# Shaping a minibinder against a bacterial VOC domain

The starting design was a 90-residue minibinder that laid a strand along one edge of its target, a bacterial VOC domain-containing protein, and rested two helices on the neighboring surface. All structures and binding outcomes described here were computational predictions, not laboratory measurements.

Target sequence: MDIERITEIGIAVEDLEQATRLFVEVLGATAEPVRVVERYQMRYCMCRLGKVDFELMEPLEDQGVIADFLRKRGSGLHHVAFAVKDIEDGALVLERKGVRFVEDVPFDLCLEGVDFAGRRFDADVKITFAHPASLLGVLFEFIEYPPGYQTP

Starting binder: RFFFDFDIDIDGNGDDDDDDFREFRRKYYKLLSNFRWGLREAKWEFEERIDDNDDDDDDDDDALEEFLKELEELEEDFKEQVLELVKEFQ

This is the structural model for those sequences.
């Protein structure tokens, strides 16, 4: 796998407002609006710091993947995302070296291209995830963006 | 099988369309990544439930029904998130 850069770092936090203030007021990040993900019983704030997006994640209540993470490990690094090239061949190499990948869903995704103000871009990306048990308890996400995408 | 047809017609009345295009694309790919992860997690939960209930075919039917419901919810959530993202750029 040809890793170009880190694109995202996910952090489980106990207090989203406090963590967002730390990133914005102390580190100089630019924060996006808070979003709620009911399925995961969490809310998150994307904070851009330099060229990396930090996803700060807080559970809504005491259930869900982030609540479980906090209960078991406390606040900390949940996932890291990488922009890569040659994702398919690279994943095979890593798998032979003992990295366990999360299997893709066998459903077809029929995504039309997206048209933004007369400009079009590909609607899908190649994504794979390495199981945290393979990589020190951290979820590794690998993304190969369409040709011509300029990773920020 | 999921079908998404996003025809996003954002009027270029902003004074910096190239930055808006790059920012929209970046945020869209984040939403898609979340959706792709959600699909994998739902599949994993379904497979785990089937393995735990190998003795009872009725529980397998309930697990499948819940799995299909979760897929429908993931699809609806993704569509809503894309629509909300579009509103940010209008």

The binder's Phe2 and Phe4 made backbone hydrogen bonds with the target's Asp108, Cys110 and Glu112. On the binder's first helix, Phe21, Phe24 and Tyr28 gathered around target Phe116 and Phe121, while the second helix reached target Arg39 and Phe107. Each mutant carried swaps in the binder and was compared with the working design, the best one so far.

## The first helix

The mutant Arg25→Ile + Lys27→His + Phe35→Gly + Arg36→Gln ranked far lower than the start. Arg25 had rested against target Phe121 and Tyr149, Lys27 against Glu32 and Phe35 against Leu109, while Arg36 had formed salt bridges with target Asp104 and Asp124. The mutant could not be placed reliably on the target. Lost charge pairing and a helix-weakening glycine were both plausible causes.

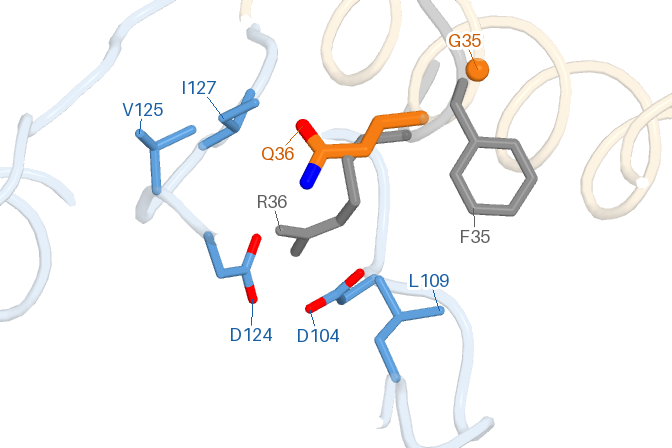
Arg36→Gln and Phe35→Gly overlaid on the earlier pose near target Asp104, Leu109 and Asp124, with old side chains gray, new ones orange and target residues blue. Here and below, any dashes link polar atoms that lie close in one sampled model; only those that persist from model to model count as bonds in the text.

Phe21→Tyr + Asn34→Asp + Trp37→Phe + Lys43→Ile ranked far higher and became the working design. The binder shifted on the target. Position 37 left target Tyr40, Phe129 and Leu139 for Val37, Met42, Tyr44 and Glu55. Position 43 moved from target Val105 and Pro106 to Val102, Phe129 and Leu139, a nonpolar patch well suited to isoleucine. Tyr21 kept its predecessor's partners, Asp34 stayed peripheral, and the binder gained backbone bonds to target Glu112 and Gly113. The new fit probably explained the rise, though no single swap could be credited.

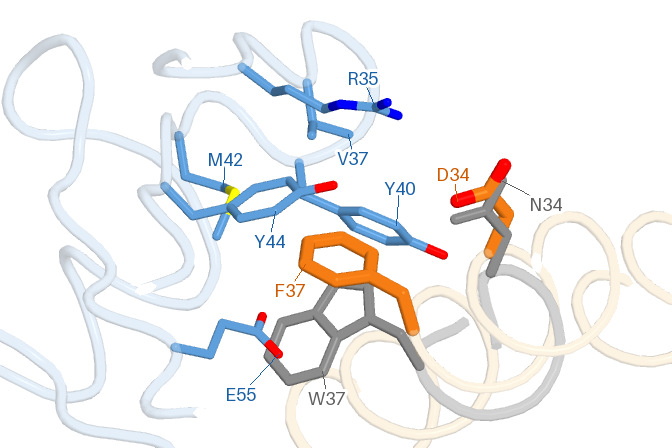
Trp37→Phe and Asn34→Asp near target Arg35, Val37, Met42 and Tyr44, with the old binder overlaid on the new pose.

Asp5→Tyr + Tyr29→Asn + Arg40→Tyr + Trp44→Ile left the ranking about level, and the working design stood. Arg40 had paired with target Glu8, Glu55 and Glu141, and Trp44 had nestled among Phe69, His78 and Pro132. In a different pose, Tyr40 lost those salt bridges and Ile44 only grazed the target. Position 5 no longer faced the like charge of target Glu112, and Asn29 hydrogen-bonded to Tyr145. Whether these changes offset the losses was unclear.

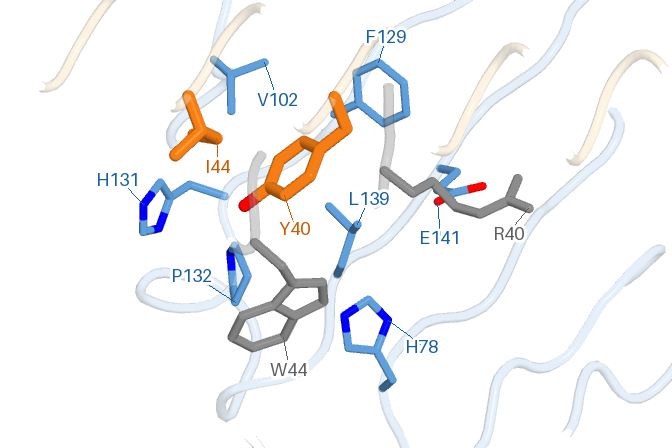
Arg40→Tyr and Trp44→Ile near target His78, Phe129, Leu139 and Glu141.

## The strand and the helices beside it

With Arg1→Tyr + Phe35→Trp, the ranking again hardly moved, and neither swap was kept. Tyr1 still touched target Asp108 but could not form arginine's salt bridge. Trp35 extended the contact with target Leu109 to Phe107 and Ile127, suggesting room for a larger ring.

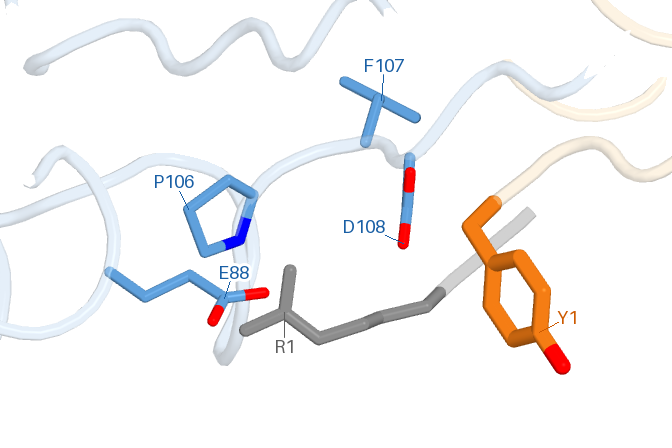
Arg1→Tyr near target Pro106, Phe107 and Asp108.

Phe4→Leu + Arg25→His ranked far lower, with no dependable binding pose. Phe4 had bonded through its backbone to target Cys110, which leucine should also be able to do. Arg25 had lain against target Phe121 and Tyr149. Both mutants that replaced it had lost their pose, so suspicion fell on that position, without proof.

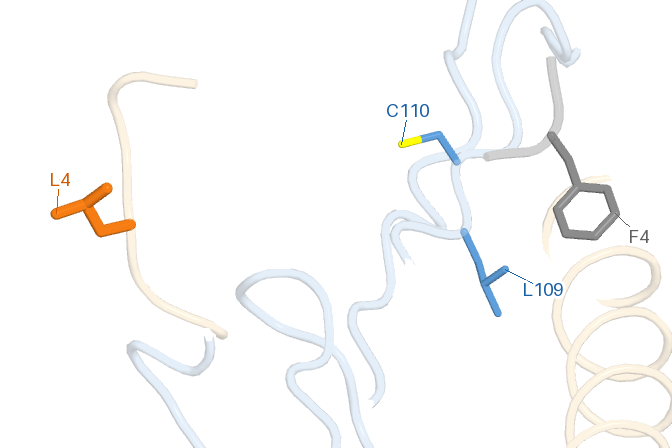
Phe4→Leu overlaid on the earlier pose beside target Leu109 and Cys110.

The combination Arg1→His + Ala42→Leu + Ile43→Phe + Glu48→Leu ranked about the same and was set aside. Phe43 kept target Val102 and Phe129 and traded Leu139 for Phe107, so that patch apparently accepted either nonpolar shape. Leu48 gave up a salt bridge with target Lys72 but reached Phe69. His1 lost the pairing with target Asp108, and Leu42 found no lasting partner.

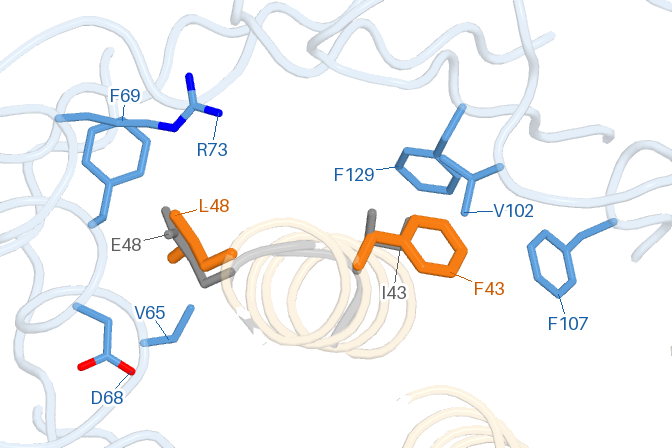
Glu48→Leu and Ile43→Phe near target Asp68, Phe69, Val102 and Phe129.

Ile8→Val + Phe67→Tyr ranked higher, and both swaps entered the working design. Val8 kept the backbone bond to target Gly113, added one to Asp115 and touched Val114. On the second helix, Tyr67 still leaned on target Val102, and its hydroxyl allowed a hydrogen bond to Glu103. Either the extended strand pairing or the new polar contact could have produced the gain.

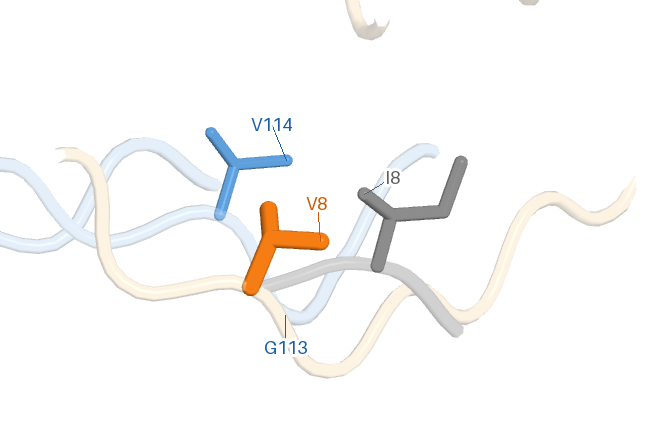
Ile8→Val beside target Gly113 and Val114, with the old binder overlaid on the new pose.

Phe3→His + Phe6→Leu made no clear difference to the ranking and was not adopted. His3 kept target Cys110 but let go of Glu112. Leu6 touched target Leu111 in place of Gly113 and Val114, while preserving the backbone bond to Glu112. The main chain seemed to matter more here than the rings.

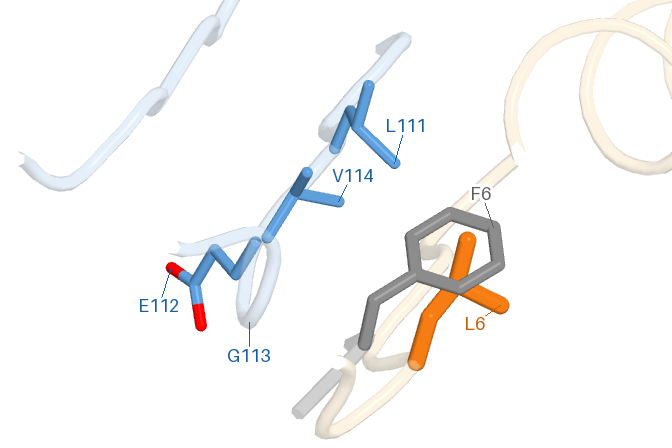
Phe6→Leu beside target Leu111, Glu112, Gly113 and Val114.

Phe3→His + Leu71→Val also ranked level, leaving the working design unchanged. This time His3 held both of phenylalanine's partners, target Cys110 and Glu112, and the shorter Val71 still reached target Phe107.

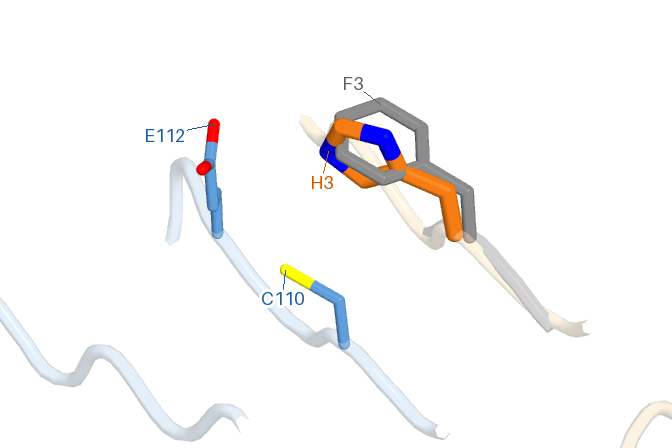
Phe3→His beside target Cys110 and Glu112.

## The helical face and its charged neighbors

The mutant Phe35→Glu + Tyr67→Ile + Glu73→Asn + Glu75→Thr fell far lower in rank. No trustworthy pose emerged. The swaps put a charge where Phe35 had met target Leu109, removed Tyr67's hydrogen bond to Glu103 and neutralized Glu73, a partner of target Arg39. Glu75 had been marginal. Given the earlier glycine and tryptophan mutants, position 35 seemed to need nonpolar bulk, though it was never changed alone.

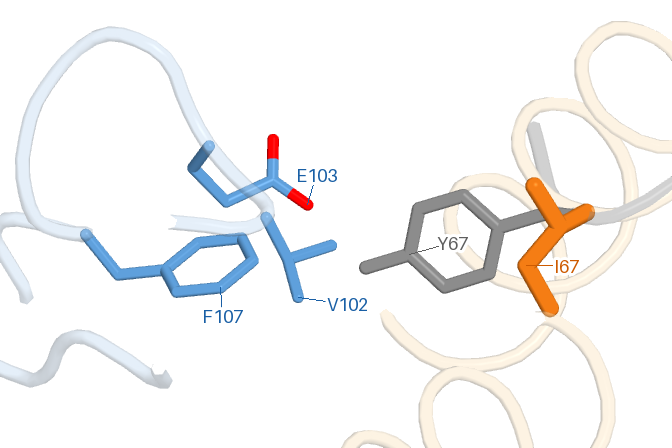
Tyr67→Ile overlaid on the earlier pose near target Val102, Glu103 and Phe107.

Glu41→Lys + Ile43→Arg ranked far lower. Both positions kept their neighbors and even gained salt bridges, Lys41 with target Glu55 and Arg43 with target Glu103. However, Arg43 brought a charge against the nonpolar Val102 and Phe129, and binder Tyr67 lost its contact with Val102. Stripping water from charged groups may have cost more than the new pairs returned.

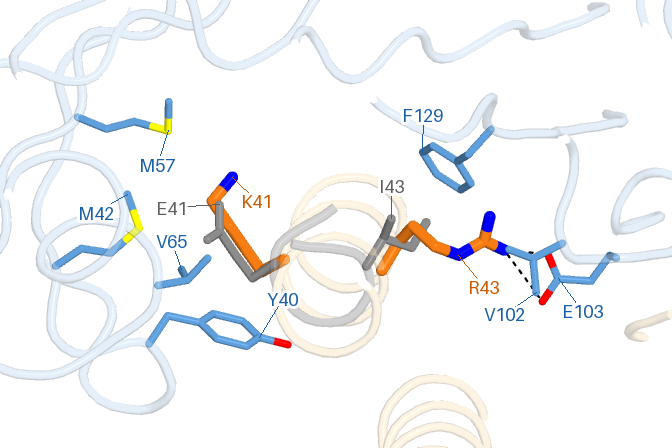
Glu41→Lys and Ile43→Arg near target Tyr40, Val102, Glu103 and Phe129.

## The strand edge and the charged rim

Phe3→Pro + Lys30→Glu ranked lower. Glu30 removed a like-charge approach to target Arg35 but scarcely touched it. Pro3 left target Cys110 and Glu112, and neighboring Phe2 lost its backbone bonds to Asp108 and Cys110. Proline lacks an amide hydrogen and fits strands poorly, so it probably disrupted a pairing that histidine had left intact.

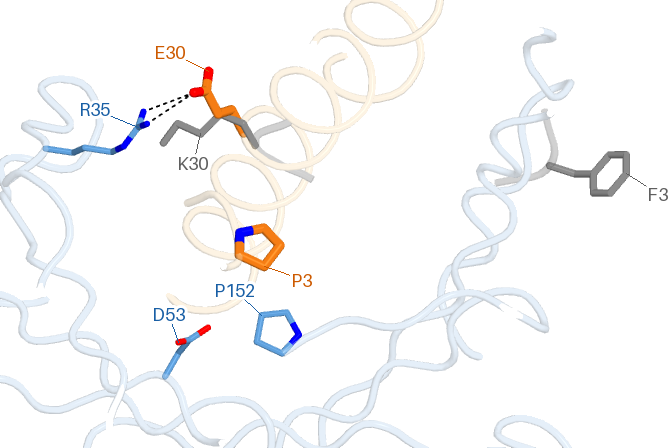
Phe3→Pro and Lys30→Glu with target Arg35, Asp53 and Pro152, the old binder overlaid on the new pose.

Phe4→Leu + Glu48→Gln held about the same rank and was not carried forward. Leu4 lost contact with target Leu111 but kept the backbone bonds to Cys110 and Glu112. Gln48 surrendered salt bridges with target Lys72 and Arg73 and settled by Asp68. Leucine's tolerance here pointed further toward Arg25→His as the cause of the earlier drop, although the working design had since changed.

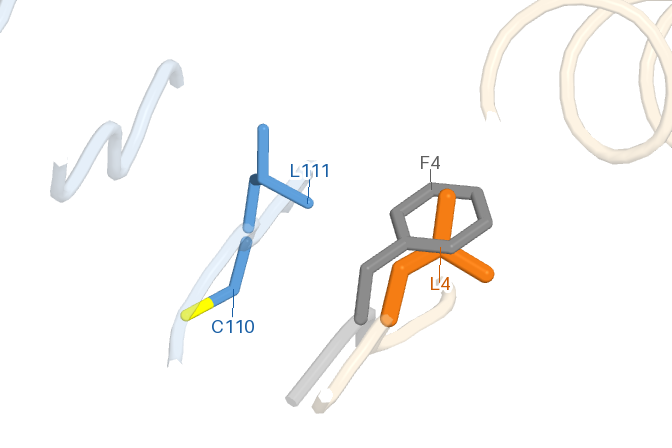
Phe4→Leu beside target Cys110 and Leu111.

## The middle of the first helix

Leu32→Phe + Arg36→Gln + Phe37→Tyr + Phe46→Tyr ranked far lower. Its position on the target was uncertain. Leu32 had touched target Val125, Phe37 had sat by Met42 and Tyr44, and Phe46 had met His131. Arg36 had lain along target Ile127 and Ile143 while pairing with Glu141. Losing that charge or crowding the interface with larger side chains could have been responsible.

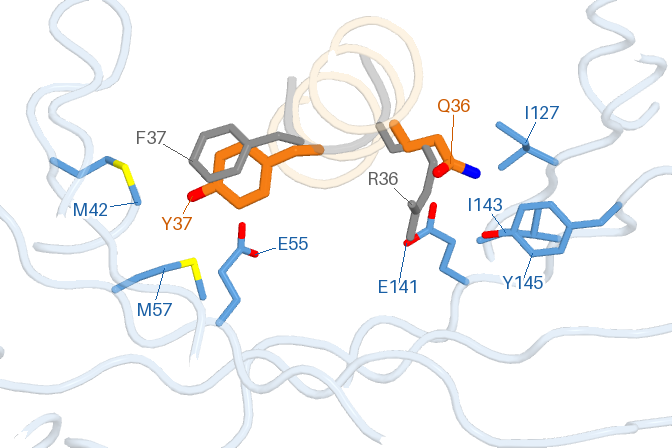
Arg36→Gln and Phe37→Tyr overlaid on the earlier pose near target Met42, Glu55, Ile127 and Glu141.

Arg36→Glu + Glu41→His + Glu45→Asn + Phe78→Leu ranked lower. His41 kept target Tyr40 and Val65, Asn45 drew back from Val65, and Leu78 gained Leu109 and Leu111. Glu36 replaced a salt bridge with a like-charge approach to target Glu8 and Glu141, making repulsion a likely contributor.

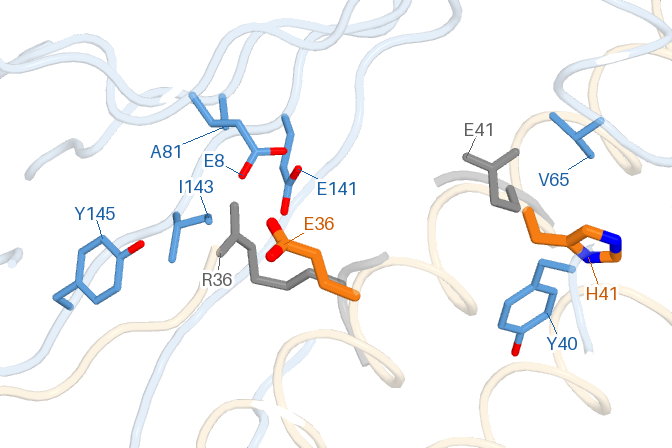
Arg36→Glu and Glu41→His near target Glu8, Tyr40, Val65 and Glu141.

## What the target wants from a binder

The best design carried Ile8→Val + Phe21→Tyr + Asn34→Asp + Trp37→Phe + Lys43→Ile + Phe67→Tyr. It ranked far higher than the start, with a confidently predicted interface.

Final binder: RFFFDFDVDIDGNGDDDDDDYREFRRKYYKLLSDFRFGLREAIWEFEERIDDNDDDDDDDDDALEEYLKELEELEEDFKEQVLELVKEFQ

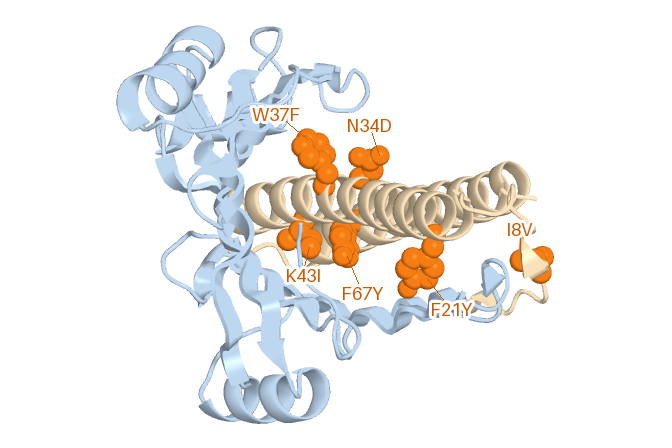
The whole final complex, with the target pale blue, the binder pale orange and side chains that differ from the start as orange spheres.

The predictions favored a binder whose residues 2 to 10 paired backbone to backbone along target Asp108 to Ala117. Side chains at binder positions 3, 4 and 6 could vary, and valine suited position 8. In the best model, binder rings at 21, 24 and 28 covered target Phe121 and its neighbors. The higher-ranked designs had a large nonpolar residue at binder position 35, phenylalanine at 37 and a nonpolar residue at 43, and the best added tyrosine at 67 to reach target Glu103.

The predictions also favored keeping binder Arg25 against target Phe121 and Arg36 beside target Glu141, since every mutant that replaced either ranked lower. Binder Arg40 and Trp44 made extensive contacts, yet a differently posed mutant managed without them. The changes to avoid, all inferred from combined swaps, were proline in the pairing strand, glycine or glutamate at 35, an acid at 36, and positive charges at 41 and 43 together.